User: The target is nitrogen regulatory protein P-II: MKEVKAYLKKHKVDAVVFALSKITALTGLSVVEVKGFGRGRGKTAGARIGAFEERLFDAPSIKLEVVCRDELVEEIISTIVAHAHTGLRSDGKIYVSHVENAVRISTGERGEDAV

The starting nanobody is: EVQLVESGGGLVQPGGSLTLSCAASGFTFGVIFDAWYRQAPGKKRELVAGIFDSGHTDYMDSVKGRFTISRDNAKNSVYLQMNSLRAEDTAVYYCATYLREDGRIHPVWGQGTLVTVSS

Co-folded model of the target and the binder:
């Protein structure tokens, strides 16, 4: 099992959710509003875009989380990238991590049946 | 328990129109995302149209301009207006709603209503 975590611009979330909803093998997803802190890559190598402006107007502020079978990971990544991309800085990031186990609290189901 | 009941399917000629309805019990539409899916024989189920809690709508490319999803909060119902129907629209149409359970958003499905488009 894998967890896919994506940090997305708020105005892209509906398009990403709609596209992910086409993957009917997905059992669910989570969407959380977040505040991030970072160095602001635009202020170093002579970049013109200030980190302050990116954080105020169009920076990623939504964390989307999906737990899935290994075989779905690349489809999920490709779908998120295709629908979150603007071509501008701060389009977001995707992290993939291993999930050793899952447990549904209400039933005690374990592993992929709990996802 | 959430239950979704679709209605309005039937036989229609190419170029015709149908309105599908989905009534919910045990749940209120318009909280996260409500949708219509379809499945033709031997094909994977595909998302046709969706409406978000904000009222924002989106459609699969092949139905844009022909189909309209809407939600009526007073009747706790979601509709799919299908115009300019084509043979390739023949499928079982499923209503779905996304609900939050255990910190996650996931679909709950209706039983489906058959739409047949043929001469």
């Amino acid at each position: 099992m894998k967890e896919v975590k994506a940090y997305l611009k708020k105005h892209k979330v509906d398009a990403v959710v709609f596209a992910l909803s086409k993957i009917t093998a997905l059992t669910g997803l989570s969407v959380v509003e977040v505040k991030g802190f970072g160095r602001g890559r635009g202020k170093t190598a002579g970049a013109r875009i200030g980190a302050f402006e990116e954080r105020l107007f169009d920076a990623p502020s939504i964390k989307l989380e999906v737990v899935c079978r290994d075989e779905l990971v690349e489809e999920i990544i490709s779908t998120i990238v295709a629908h979150a991309h603007t071509g501008l800085r701060s389009d977001g990031k995707i992290y993939v991590s291993h999930v050793e186990n899952a447990v549904r609290i209400s039933t005690g189901e374990r592993g992929e049946d709990a996802v | 328990e959430v239950q979704l009941v679709e209605s309005g399917g039937g036989l229609v000629q190419p170029g015709g129109s149908l309105t599908l309805s989905c009534a919910a019990s045990g749940f209120t539409f318009g909280v996260i995302f409500d949708a219509w899916y379809r499945q033709a024989p031997g094909k994977k189920r595909e998302l046709v149209a969706g409406i978000f809690d904000s009222g924002h709508t989106d459609y699969m490319d092949s139905v844009k301009g022909r189909f309209t999803i809407s939600r009526d909060n007073a009747k706790n119902s979601v509709y799919l207006q299908m115009n300019s129907l084509r043979a390739e629209d023949t499928a079982v149409y499923y209503c779905a709603t996304y609900l939050r359970e255990d910190g996650r958003i996931h679909p709950v499905w209706g039983q489906g209503t058959l739409v047949t488009v043929s001469s």

Advisor: All structures and binding outcomes here are computed predictions, not measurements.

User: Rate G103R in the binder: helps, hurts, or neutral?

Advisor: It hurts predicted binding. In CDR3, the backbone of G103 hydrogen-bonds to target S30, whereas the arginine variant has no reliable pose. Such a long, charged side chain may fit poorly beside this target strand. The starting sequence remains the working design.

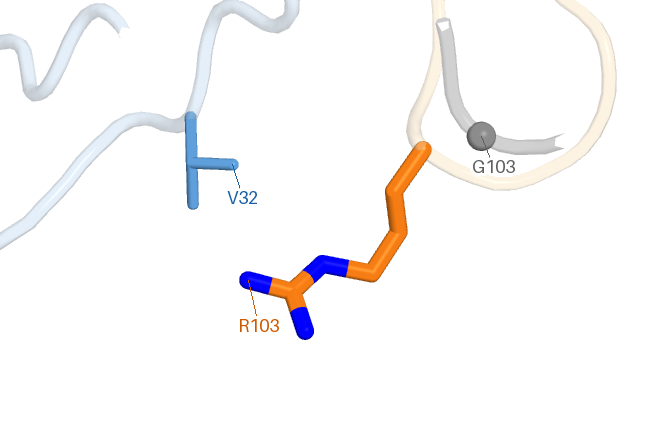
G103R is shown near target V32, with the old side chain gray, the new one orange and the target blue. Only one of the repeated predictions is pictured each time, with dashes for its possible hydrogen bonds; the description keeps to bonds found in a majority of the models.

User: Are F33M, Y98F and P107L tolerated together without loss of affinity?

Advisor: No, predicted affinity falls, so they are dropped. Beforehand, binder F33 rests against target F18, binder Y98 hydrogen-bonds to target S21, and binder P107 has no stable partner. Afterwards the pose is uncertain. Removing the tyrosine hydroxyl may matter, but no mutation can be singled out.

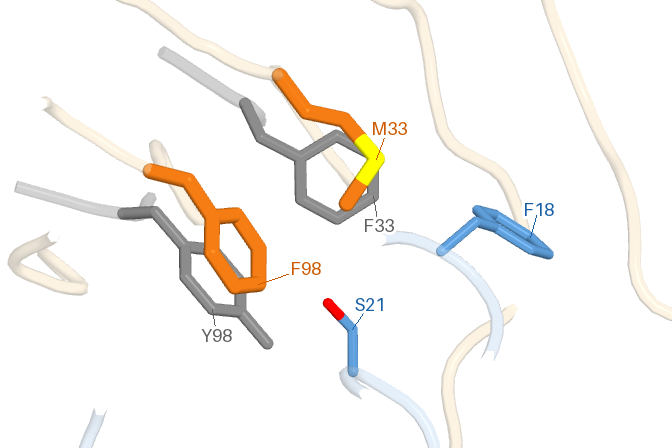
F33M and Y98F are shown with target F18 and S21.

User: Should F33L be considered a gain-of-binding variant?

Advisor: Yes, it gains predicted binding and becomes the working design. This CDR1 leucine keeps the contact with target F18 and adds V17. Binder I32 now meets target V17 and V31, and binder Y98 reaches target L29. The smaller side chain probably lets its neighbours settle closer.

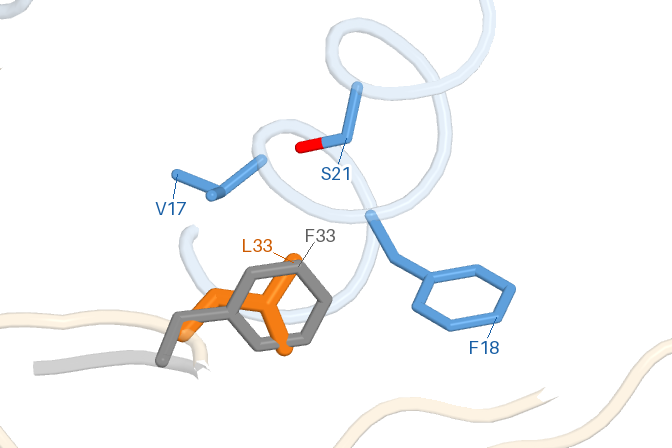
F33L is shown with target V17, F18 and S21.

User: How do F52M, R100L and R104F rate together?

Advisor: They hurt predicted binding badly and are discarded. In the working design, F52 covers target D14, V17 and F18, while binder R104 hydrogen-bonds to target T27 and the G28 backbone. Binder R100 has no consistent contact. The variant cannot be placed with confidence, leaving the cause unresolved.

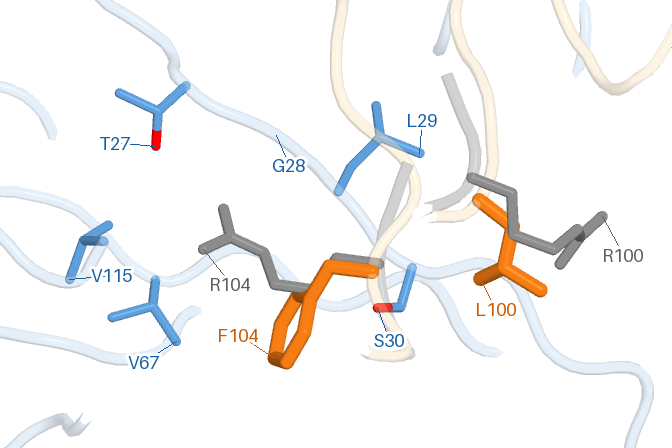
R104F and R100L are shown with target residues including T27, G28, L29 and S30.

User: Is I32V tolerated?

Advisor: No, much predicted affinity is lost, so I32 stays. The isoleucine bridges target V17 on the helix and V31 on the strand. Valine, one carbon smaller, holds neither, apparently lacking the reach. Binder L33 also loses target V17 and F18.

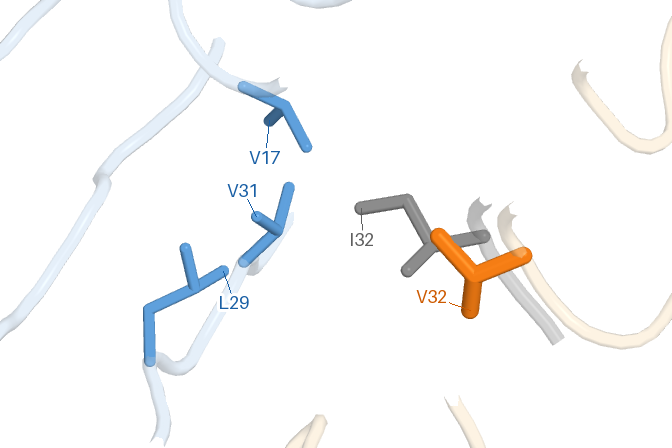
I32V is shown with target V17, L29 and V31.

User: Do S54K, D58I and P107Y make a gain-of-binding variant?

Advisor: No, modelled binding drops sharply, and none is kept. Binder D58 lies against target F18, binder S54 grazes target D14, and binder P107 skims the target's L26–G28 loop. The variant has no dependable pose to show which replacement is responsible.

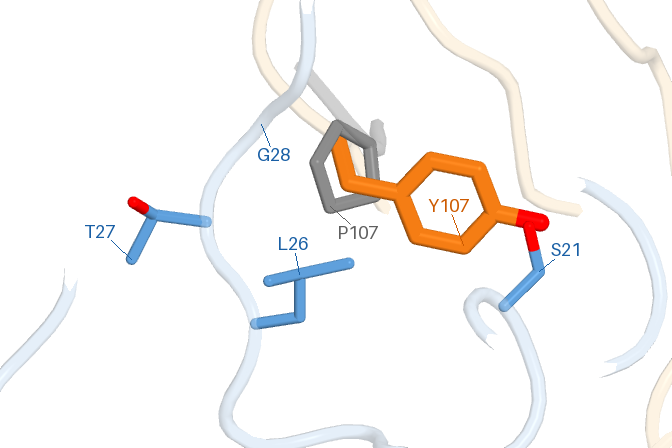
P107Y is shown with target S21, L26, T27 and G28.

User: Rate D58G.

Advisor: It hurts predicted binding greatly, so D58 stays. The CDR2 aspartate presses against target F18, which glycine hardly reaches. Binder I32, L33 and W109 also lose target V31, V17 and T24, respectively. This side chain may help seat the wider interface.

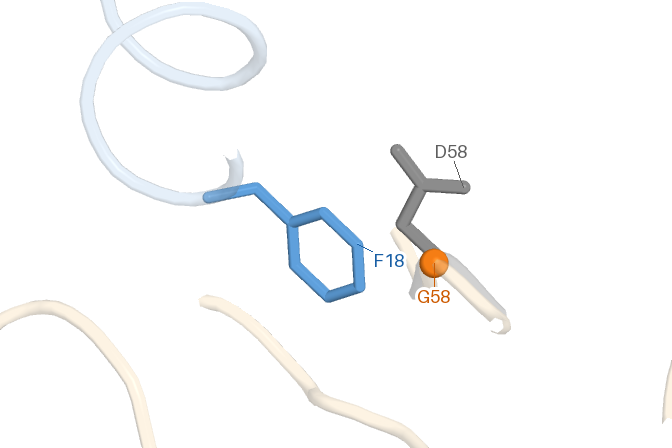
D58G is shown with target F18.

User: Can the binder take I32Y, F52R and Y59W without losing affinity?

Advisor: No, the predicted loss is large, and the working design stands. Binder I32 and F52 both contact target V17, while binder Y59 only brushes target F18. No convincing pose emerges after the change. Added bulk and charge may suit this hydrophobic patch poorly, though their effects cannot be separated.

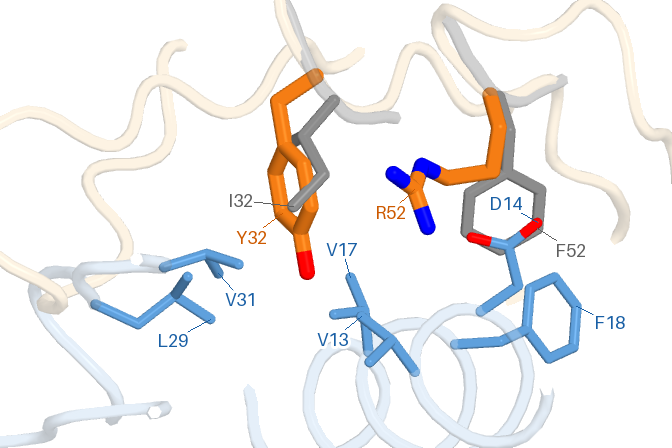
F52R and I32Y are overlaid on the earlier design's pose, near target D14, V17, F18 and V31.

User: Does F52I count as a gain of binding?

Advisor: No, it loses much of its predicted binding and is set aside. The phenylalanine spans target D14, V17 and F18, but with isoleucine the binder's placement is uncertain. Hydrophobicity alone seems insufficient, and branching near the backbone may be awkward against this helix.

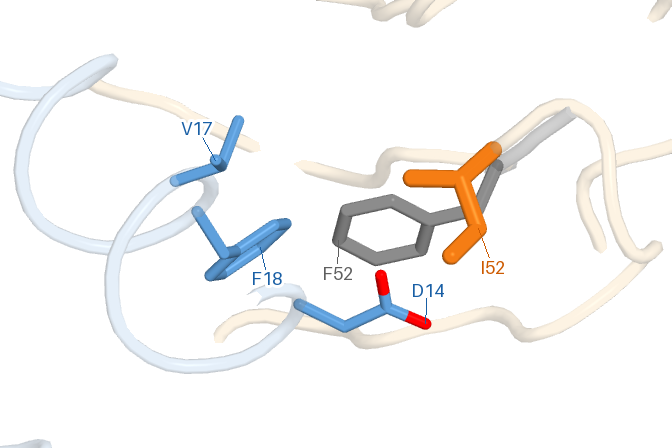
F52I is overlaid on the earlier design's pose, with target D14, V17 and F18.

User: Do F52M, S54T and G103S together help, hurt, or change nothing?

Advisor: They help predicted binding, and all three carry forward. Binder M52 keeps target D14 and F18 but not V17, and binder T54 still only grazes target D14. Binder S103 trades glycine's bond to target S30 for a backbone-to-backbone hydrogen bond with target V31. Framework residues Y37 and R45 gain packing against target T24, although CDR1 loses target V17 and V31. This step alone cannot assign the credit.

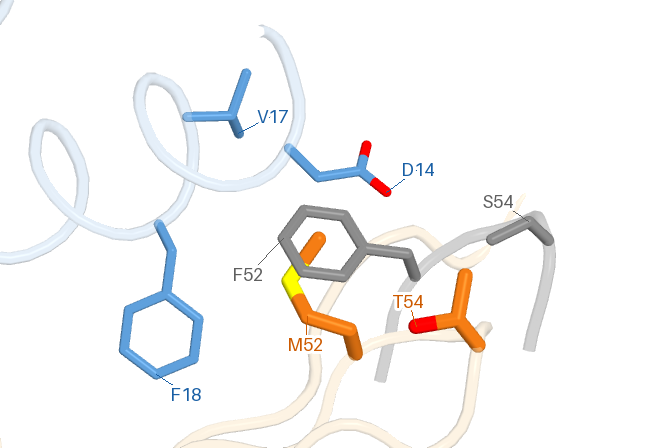
F52M and S54T are shown with target D14, V17 and F18.

User: Is the reversion L33F tolerated now?

Advisor: No, computed affinity falls steeply, so L33 stays. Leucine sits against target F18, whereas phenylalanine leaves no trustworthy pose. Leucine is favored in both backgrounds, suggesting limited room for a ring.

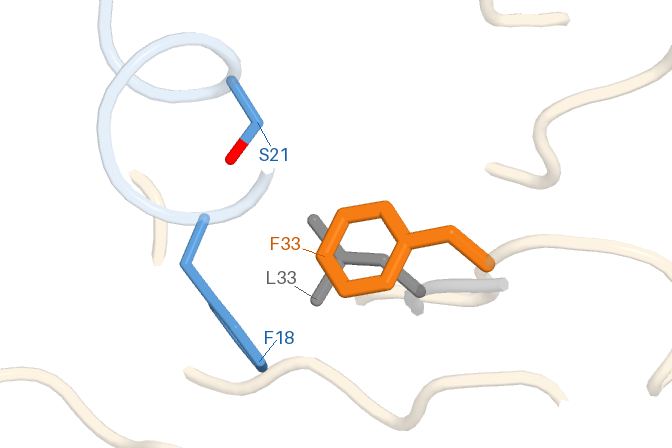
L33F is shown with target F18 and S21.

User: Is R104Y a gain-of-binding mutation?

Advisor: Yes, predicted binding improves, and it joins the working design. By this stage the arginine only lies against target G28 and L29. Tyrosine keeps both contacts and adds a hydrogen bond to the target's T27 backbone. A flat ring with a polar tip seems well suited to this loop.

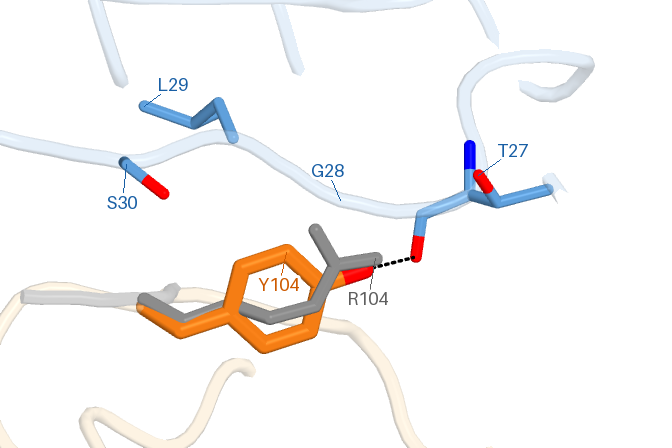
R104Y is shown with target T27, G28, L29 and S30.

User: How does S103G rate?

Advisor: It hurts modelled binding severely, so S103 stays. Glycine swaps the backbone bond with target V31 for one with S30. Binder Y104 loses its bond to target T27, and binder R45 loses target T24, despite new CDR2 contacts on the helix. This isolates a contribution from serine, which may steady CDR3 better than flexible glycine.

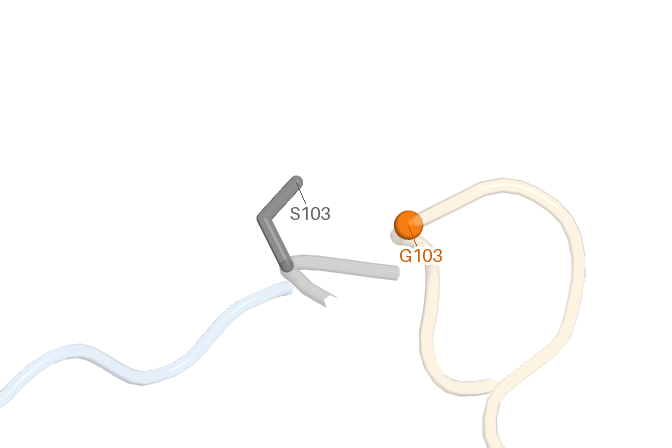
S103G is shown with the old binder overlaid on the new pose and no target residue near enough to draw.

User: Is Y104F tolerated without loss of affinity?

Advisor: No, a large loss is predicted, and Y104 is retained. Phenylalanine lacks the hydroxyl that bonds to the target's T27 backbone, and the pose becomes unreliable. Since arginine also supports a defined pose, a polar group appears important here.

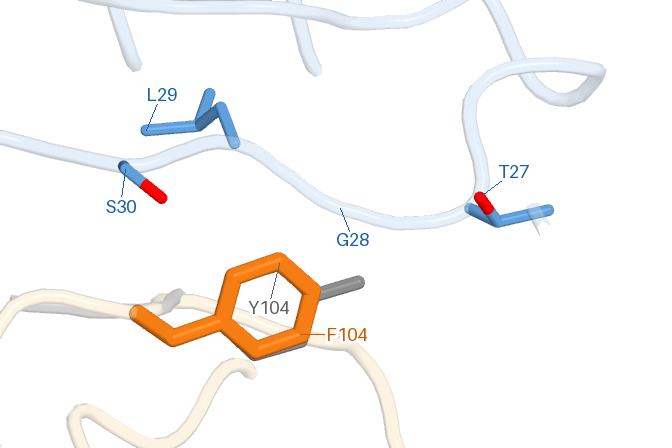
Y104F is shown with target T27, G28, L29 and S30.

User: Should I32L be considered a gain of binding?

Advisor: No, it loses predicted binding and is not kept. Isoleucine now only brushes target V17, while leucine packs against target V17 and L29. However, binder R45 and L47 lose target T24 and F18, respectively, and binder R100 loses a hydrogen bond to target V31. Closer local packing may cost the fit elsewhere.

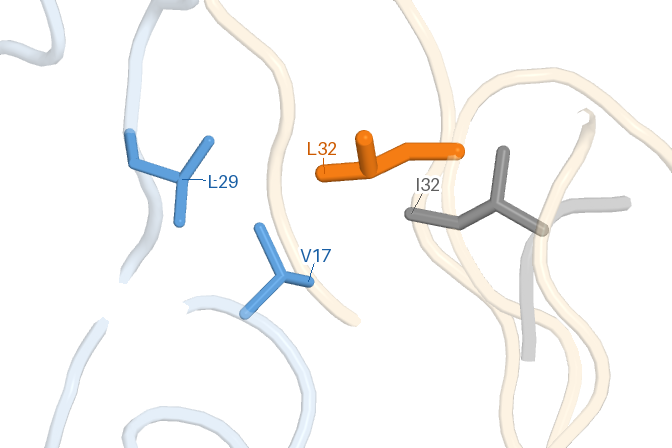
I32L is shown with target V17 and L29.

User: Rate Y98T: helps, hurts, or neutral?

Advisor: It hurts predicted binding heavily, so Y98 stays. The tyrosine leans on target S21 and hydrogen-bonds to its backbone. Threonine, probably too short, makes no lasting contact. Binder L47, M52 and Y104 also lose their links to target F18, D14 and T27, respectively.

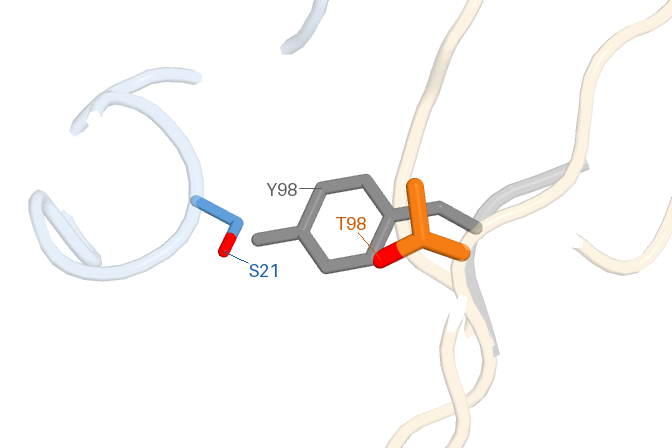
Y98T is shown with target S21.

User: Which design is best overall?

Advisor: The one carrying F33L, F52M, S54T, G103S and R104Y is predicted to bind far better than the start, with moderate confidence in its interface. Its sequence is: EVQLVESGGGLVQPGGSLTLSCAASGFTFGVILDAWYRQAPGKKRELVAGIMDTGHTDYMDSVKGRFTISRDNAKNSVYLQMNSLRAEDTAVYYCATYLREDSYIHPVWGQGTLVTVSS

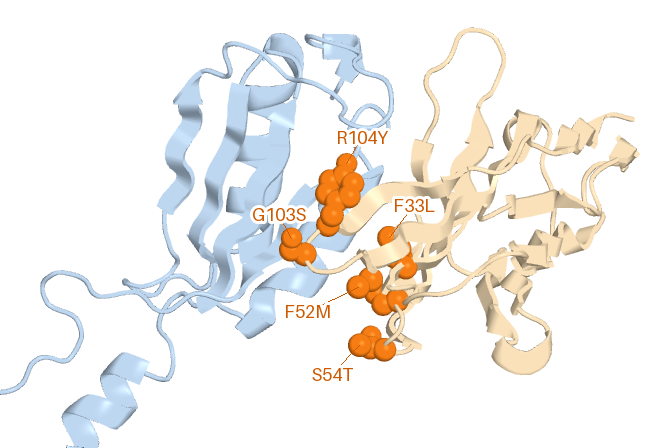
The final complex is shown with the target pale blue, the binder pale orange and side chains that differ from the start as orange spheres.

User: What does this target want from a binder?

Advisor: On the helix, the predictions favor surrounding target F18 with binder L33, L47, M52 and D58, mostly non-aromatic hydrophobic side chains. Binder tyrosines Y37 and Y98 hydrogen-bond to the target's S21 backbone, while framework Y37, R45 and W109 gather around target T24.

Along the strand and loop, they favor hydrogen bonds to the target's backbone. Binder S103 and I105 pair their backbones with target V31 and L29, binder R100 also bonds to target V31, and binder Y104 offers a hydroxyl to target T27.

They disfavor phenylalanine at binder positions 33 and 104, valine or leucine in place of I32, isoleucine at 52, glycine at 58, threonine at 98, and glycine or arginine at 103. Side-chain shape and well-placed hydrogen bonds appear to matter more than added hydrophobic bulk.